The target was the HTH crp-type domain-containing protein from a Gemmatimonadota bacterium.

Target sequence: MSRRLRRVDEKVGSLVLLDVNGRVAQLLLDLADEAGSDKITRRLTHHTIAQMIGSSRETVSRTMRELVDRGYIEISRREILIRDRAALEASAGRS

Starting nanobody (VHH) sequence: DVQLQASGGGSVQAGGSLRLSCVASQNISSFRSLGWYRQVPGSQRERVALIYGNPIEYAGSVEGRFTISRDNAKNSIYLQMNNLKPEDSAVYYCRANNNRGYWGQGTQVTVSS

The predicted pose of the binder on its target:
Amino acid sequence: MSRRLRRVDEKVGSLVLLDVNGRVAQLLLDLADEAGSDKITRRLTHHTIAQMIGSSRETVSRTMRELVDRGYIEISRREILIRDRAALEASAGRS
Amino acid sequence: DVQLQASGGGSVQAGGSLRLSCVASQNISSFRSLGWYRQVPGSQRERVALIYGNPIEYAGSVEGRFTISRDNAKNSIYLQMNNLKPEDSAVYYCRANNNRGYWGQGTQVTVSS
């Protein structure tokens, strides 16, 4: 157990310093960079996103709604559009 | 800069197999995501397989037939492609990402019936 706890501490210190908002922002920026566009095709479920960032489906869904409410992204049937890239970058610690 | 060198493409008849390799110039354990993509002329590039954190995501058209894997000791990413179909013909690119994405030069896969 001690090795597992130590590894979690290292992850928090280097990889998961971001809260869930920041980890979602990081994923969205990664997907946009992959696409070469601020328009991201909606291909991933909130369950898959949760696994990617180490969270729950419910938390991801709430976080996505919060980003929409703040005007950082728009969500349509087929796409996620980044509306405020600078705000997402700041949330992801990229300022 | 990170350099990615893709290889293993070639010509194969339908139903055959190929294994693509991608060697990185630095430690691949430092990347948040590793993936394989493909593109045919006139079409947009398609994600085929992605390791992002823990889960592995496959395009629906290749699920059950393709397997992405990694060997951190060899700084290498692989794509095992089984039961190949003519529609799998494309240039295949590897990608590694951690805030900046790096692309391999591509390797051609041609599947004839």

All structures and binding outcomes here were predicted from models of the complex, not measured.

## Candidate 1: S33A

The binder's S33, in CDR1 (numbering is sequential along each chain), had no steady contact with the target. Changing it to alanine was predicted to be very harmful, and the starting design remained the parent, the best design so far and the basis for the next mutation. The candidate could not be placed on the target with confidence, a result the contacts did not explain.

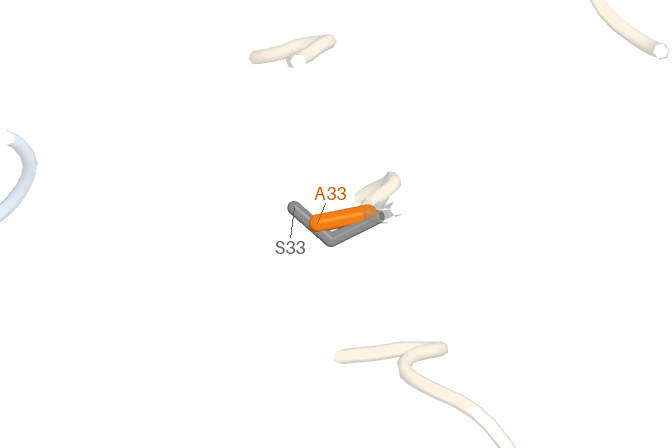
S33A on the parent's pose, with the old side chain gray and the new one orange; target residues, blue in close-ups, are too distant to appear here. In every panel, a dashed line is a polar contact in that particular model; the text follows the consensus of the predictions, so the two can differ.

## Candidate 2: Y52D

In CDR2, Y52 lay against the target's L27, D30 and M52 and hydrogen-bonded to D30. Aspartate here was predicted to be severely harmful. No reliable pose emerged, probably because the ring's packing was gone, and a negative charge near D30 may have added repulsion.

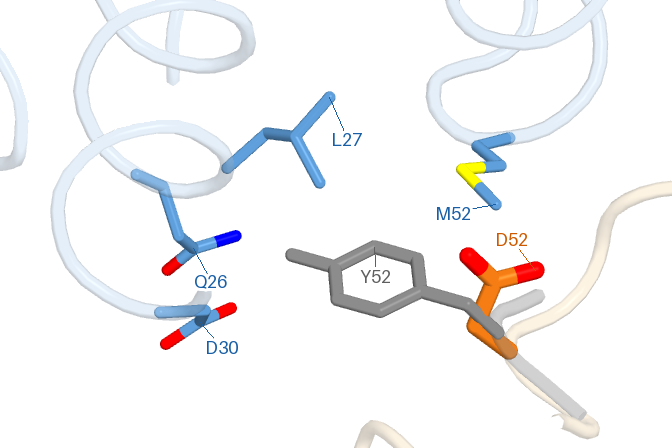
Y52D on the parent's pose, with target Q26, L27, D30 and M52.

## Candidate 3: Y52T

Threonine next replaced the same tyrosine, which bridged target L27, D30 and M52. This too was predicted to be very harmful, leaving the binder's placement uncertain. Threonine retained a hydroxyl, but was presumably too short to reach D30 or cover the nonpolar side chains nearby.

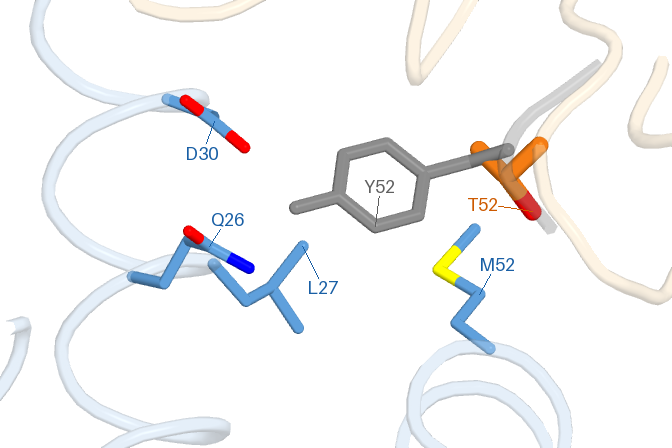
Y52T on the parent's pose, beside target Q26, L27, D30 and M52.

## Candidate 4: N99L

N99 of CDR3, which rested against the target's R94 and hydrogen-bonded to it, became leucine. The mutation was predicted to be highly harmful, and gave no dependable complex. Leucine is close to asparagine in size but has no side-chain oxygen to accept a hydrogen bond from arginine, a likely cause of the loss.

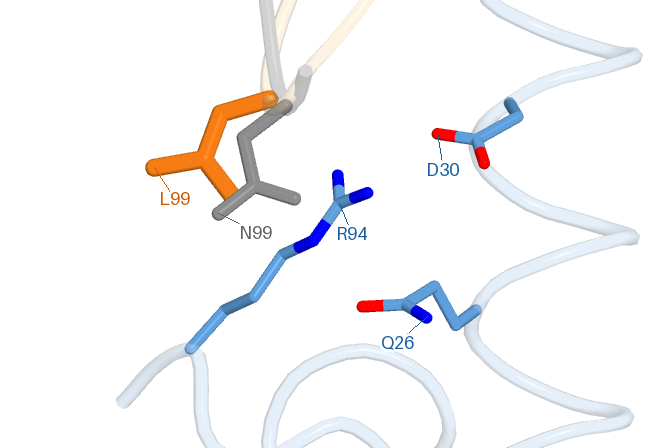
N99L on the parent's pose, with target Q26, D30 and R94.

## Candidate 5: N99V

The same partner of target R94 was changed to valine. Again the predicted effect was very harmful, with no convincing pose. That both nonpolar replacements fared so badly suggested a need for the polar amide.

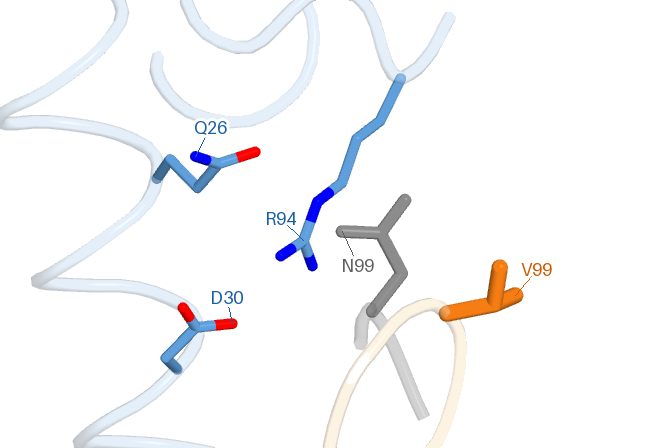
N99V on the parent's pose, near target Q26, D30 and R94.

## Candidate 6: R32V

R32 in CDR1 formed a salt bridge with target D30 and both touched and hydrogen-bonded to Q26, although it sat near the like charge of target R94. Valine in its place was predicted to be strongly harmful. The binding mode was unresolved; any relief from repulsion was probably outweighed by losing arginine's reach and charge pairing.

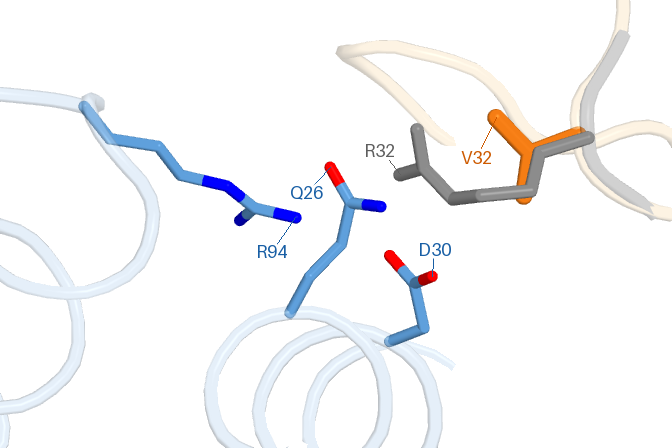
R32V on the parent's pose, with target Q26, D30 and R94.

## Candidate 7: N97T

Threonine replaced N97, a CDR3 residue hydrogen-bonded to target D30. Though the side chain stayed polar, the change was predicted to be very harmful. No trustworthy pose was found. Hydrogen bonds depend on distance and angle, and the shorter, branched threonine may have been unable to meet D30.

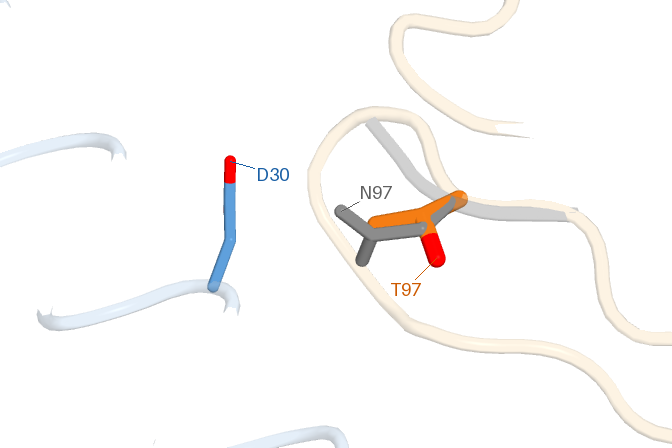
N97T on the parent's pose, with target D30.

## Candidate 8: L50M

L50 in CDR2 only grazed the target's M52. Exchanging it for methionine was predicted to be severely harmful, and the complex was left poorly defined. So slight a contact did not account for this, though leucine may have helped support neighboring binder side chains.

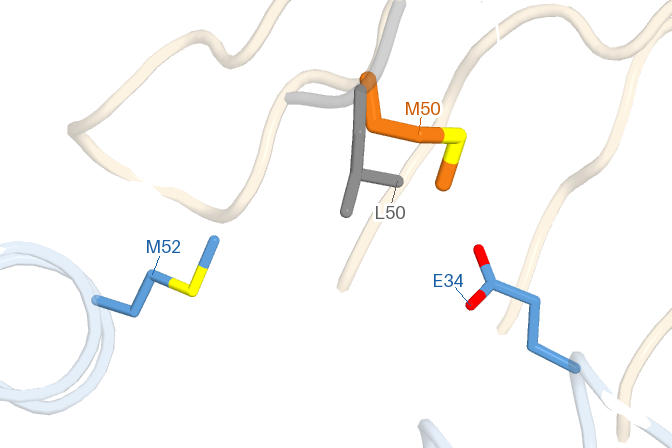
L50M on the parent's pose, with target E34 and M52.

## Candidate 9: Y52L

Leucine took the place of Y52, the ring lying over target L27, D30 and M52. The prediction was once more very harmful, so the starting design was still the parent. No clear pose formed. Together with aspartate and threonine, this suggested that neither polarity nor hydrophobicity alone could replace a broad ring tipped with a hydroxyl.

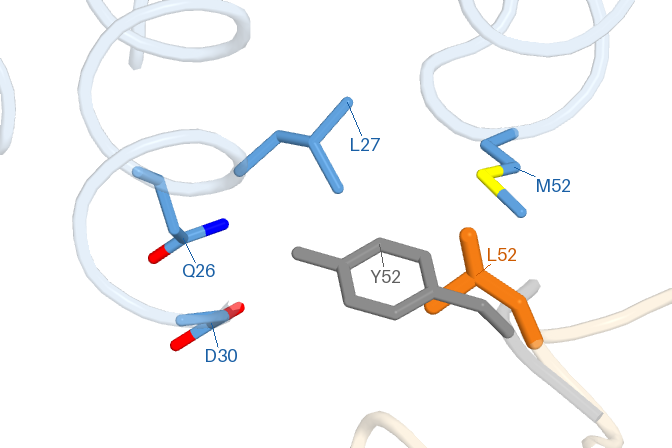
Y52L on the parent's pose, with target Q26, L27, D30 and M52.

## Candidate 10: E57L

E57 in CDR2 leaned on the target's L44 and T48 without forming a salt bridge. Leucine here was predicted to be helpful, and this candidate became the parent. L57 kept the contact with T48 and touched target M52 instead of L44. A hydrophobic side chain probably suited this largely nonpolar patch better than an unpaired charge, which is costly to shield from water.

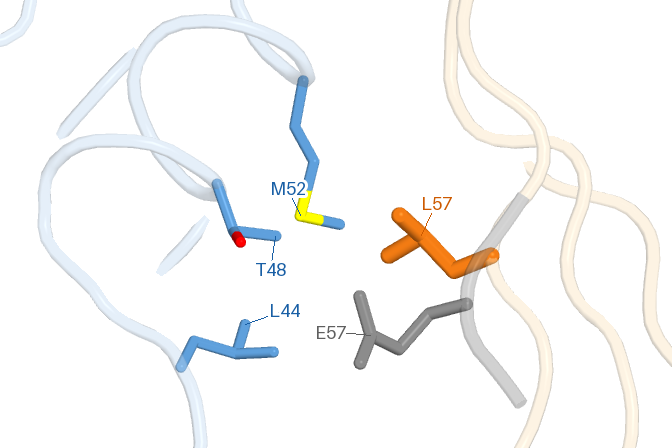
E57L, with target L44, T48 and M52.

## Candidate 11: P55Y

In the new parent, P55 of CDR2 touched target M52. Its mutation to tyrosine was predicted to be helpful and was carried forward, making E57L/P55Y the parent. Y55 lay against both Q51 and M52 of the target, while the binder's L57 lost contact with T48. The large ring plausibly covered enough of the helix to offset that loss, though removing proline may also have relaxed the loop.

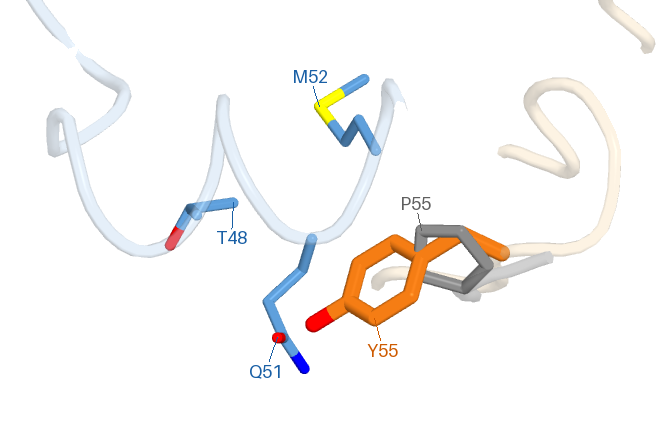
P55Y, with target T48, Q51 and M52.

## Candidate 12: R32K

Lysine replaced R32, the binder's link to target Q26 and D30. This was predicted to be harmful and was not kept. K32 still formed a salt bridge with D30, packed against it and lay near target R94, but the Q26 contacts disappeared, as did the hydrogen bond from binder N99 to R94. Positive charge apparently did only part of the job, with arginine's longer, forked side chain needed to engage Q26 as well.

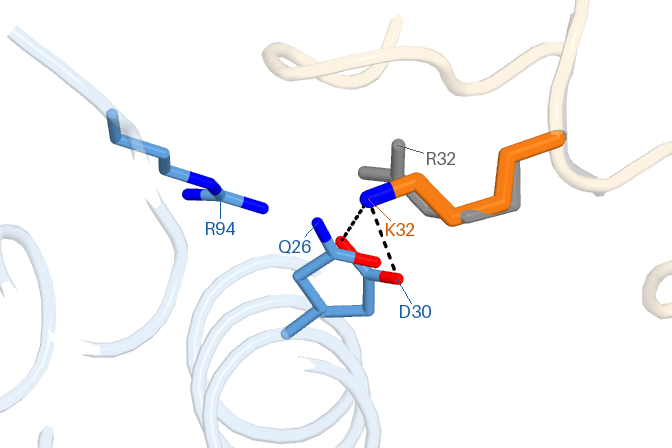
R32K, with target Q26, D30 and R94.

## Candidate 13: R32T

The same arginine, spanning target Q26 and D30, was shortened to threonine. The predicted effect was very harmful. The binder adopted a different pose, in which T32 hydrogen-bonded to target R23 and touched both R23 and I53. These new contacts did not compensate, and the result suggested that a long, positive side chain helped anchor the parent's pose.

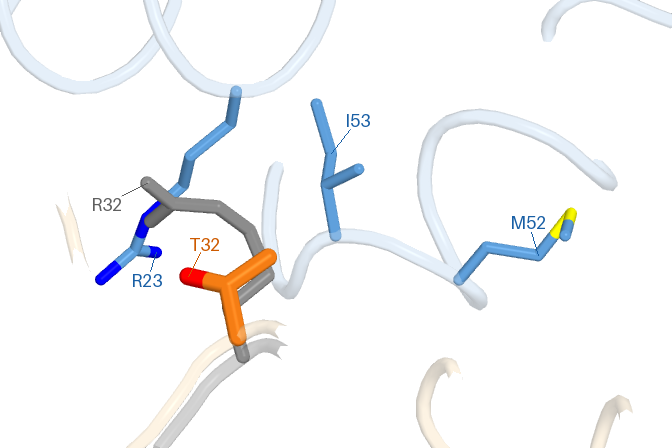
R32T, with the parent laid onto the candidate's pose and target R23, M52 and I53 drawn.

## Candidate 14: N97R

N97, hydrogen-bonded to target D30, was changed to arginine. The mutation was predicted to be harmful, and the parent stood. R97 lay against target D30 and D33 and formed salt bridges with both, but it also approached the positive R94, and the pose shifted. Repulsion and extra bulk may have cost more than the salt bridges returned.

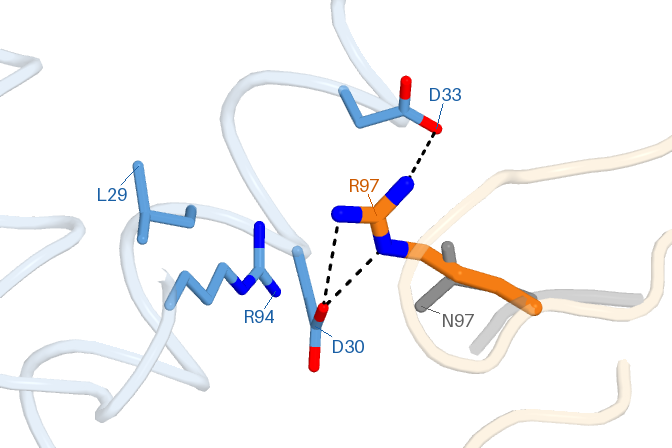
N97R, with target L29, D30, D33 and R94.

## Candidate 15: L50D

Aspartate replaced L50, which made only glancing contact with target M52. This was predicted to be highly harmful, with no credible pose. A charge near M52 and the target's acidic E34 may have been unfavorable, but since methionine also fared badly, leucine's particular shape seemed to matter.

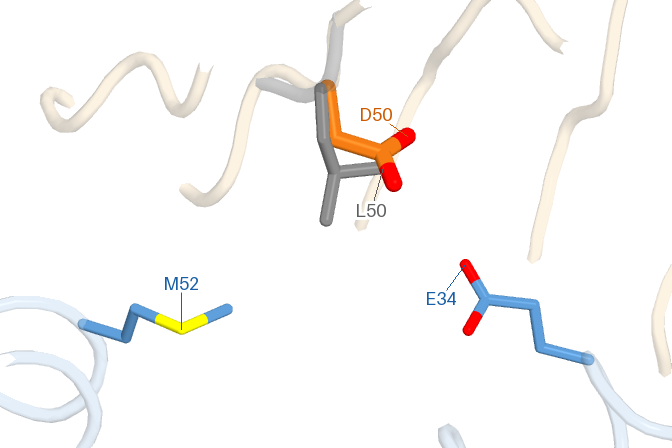
L50D on the parent's pose, with target E34 and M52.

## Candidate 16: S33A

The binder's S33, still without a steady target contact, was again changed to alanine, now in the E57L/P55Y parent. This time it was predicted to be harmless, but it brought no clear gain and was not kept. A33 had no steady contact either. Elsewhere, target D33 gained a salt bridge with binder R95 and a hydrogen bond with the backbone of binder G101, while L57 parted from target M52. The altered CDR2 may have let the interface absorb a change that the starting design could not.

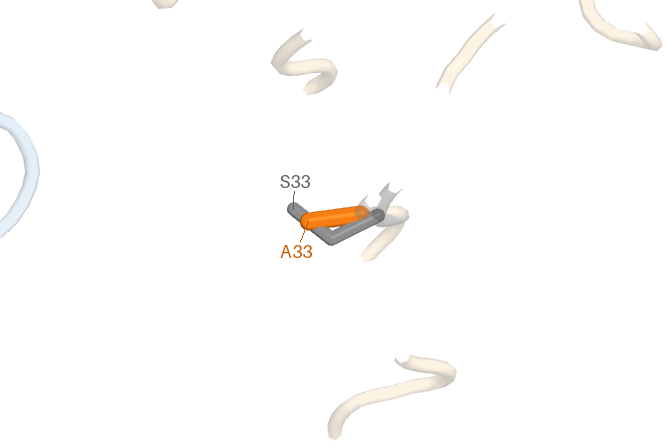
S33A, with no target residue near enough to be drawn.

## Candidate 17: L57F

L57, which rested on target M52, was enlarged to phenylalanine. The change was predicted to be harmful, so leucine stayed. The pose shifted, and F57 made no lasting contact with the target. The rigid ring probably fitted poorly where the smaller, aliphatic leucine had sat.

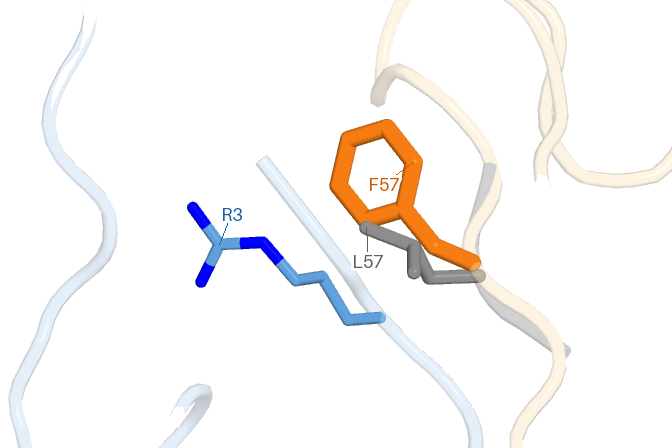
L57F, with the parent laid onto the candidate's pose and target R3 drawn.

## The final design and what the target favored

The best design was candidate 11, carrying E57L/P55Y. It was predicted to bind far better than the starting nanobody, with a confidently modeled interface.

Final sequence: DVQLQASGGGSVQAGGSLRLSCVASQNISSFRSLGWYRQVPGSQRERVALIYGNYILYAGSVEGRFTISRDNAKNSIYLQMNNLKPEDSAVYYCRANNNRGYWGQGTQVTVSS

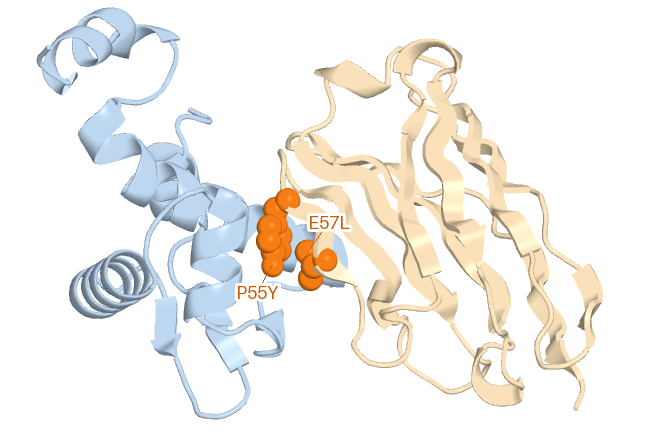
The whole final complex, with the target pale blue, the binder pale orange and the side chains from E57L/P55Y as orange spheres.

The predictions favored a precise polar network around the target's Q26, D30 and R94. On the binder, that meant arginine at 32 to reach both Q26 and D30, and asparagines at 97 and 99 to hydrogen-bond with D30 and R94, respectively. Tyrosine at 52 joined this network to the target's nonpolar L27 and M52. The binder's Y37, R47 and R95 engaged target E34, but were never mutated, so their importance was untested.

The predicted gains came around target M52, from an aromatic tyrosine at binder position 55 and a medium-sized aliphatic leucine at 57, with leucine retained at 50. The predictions argued against shrinking Y52, putting nonpolar residues at 99, or using glutamate or phenylalanine at 57. They also disfavored seemingly conservative swaps at 32, 50 and 97, and an added positive charge at 97, near target R94. Serine was the safer choice at 33, where tolerance of alanine depended on the rest of the binder.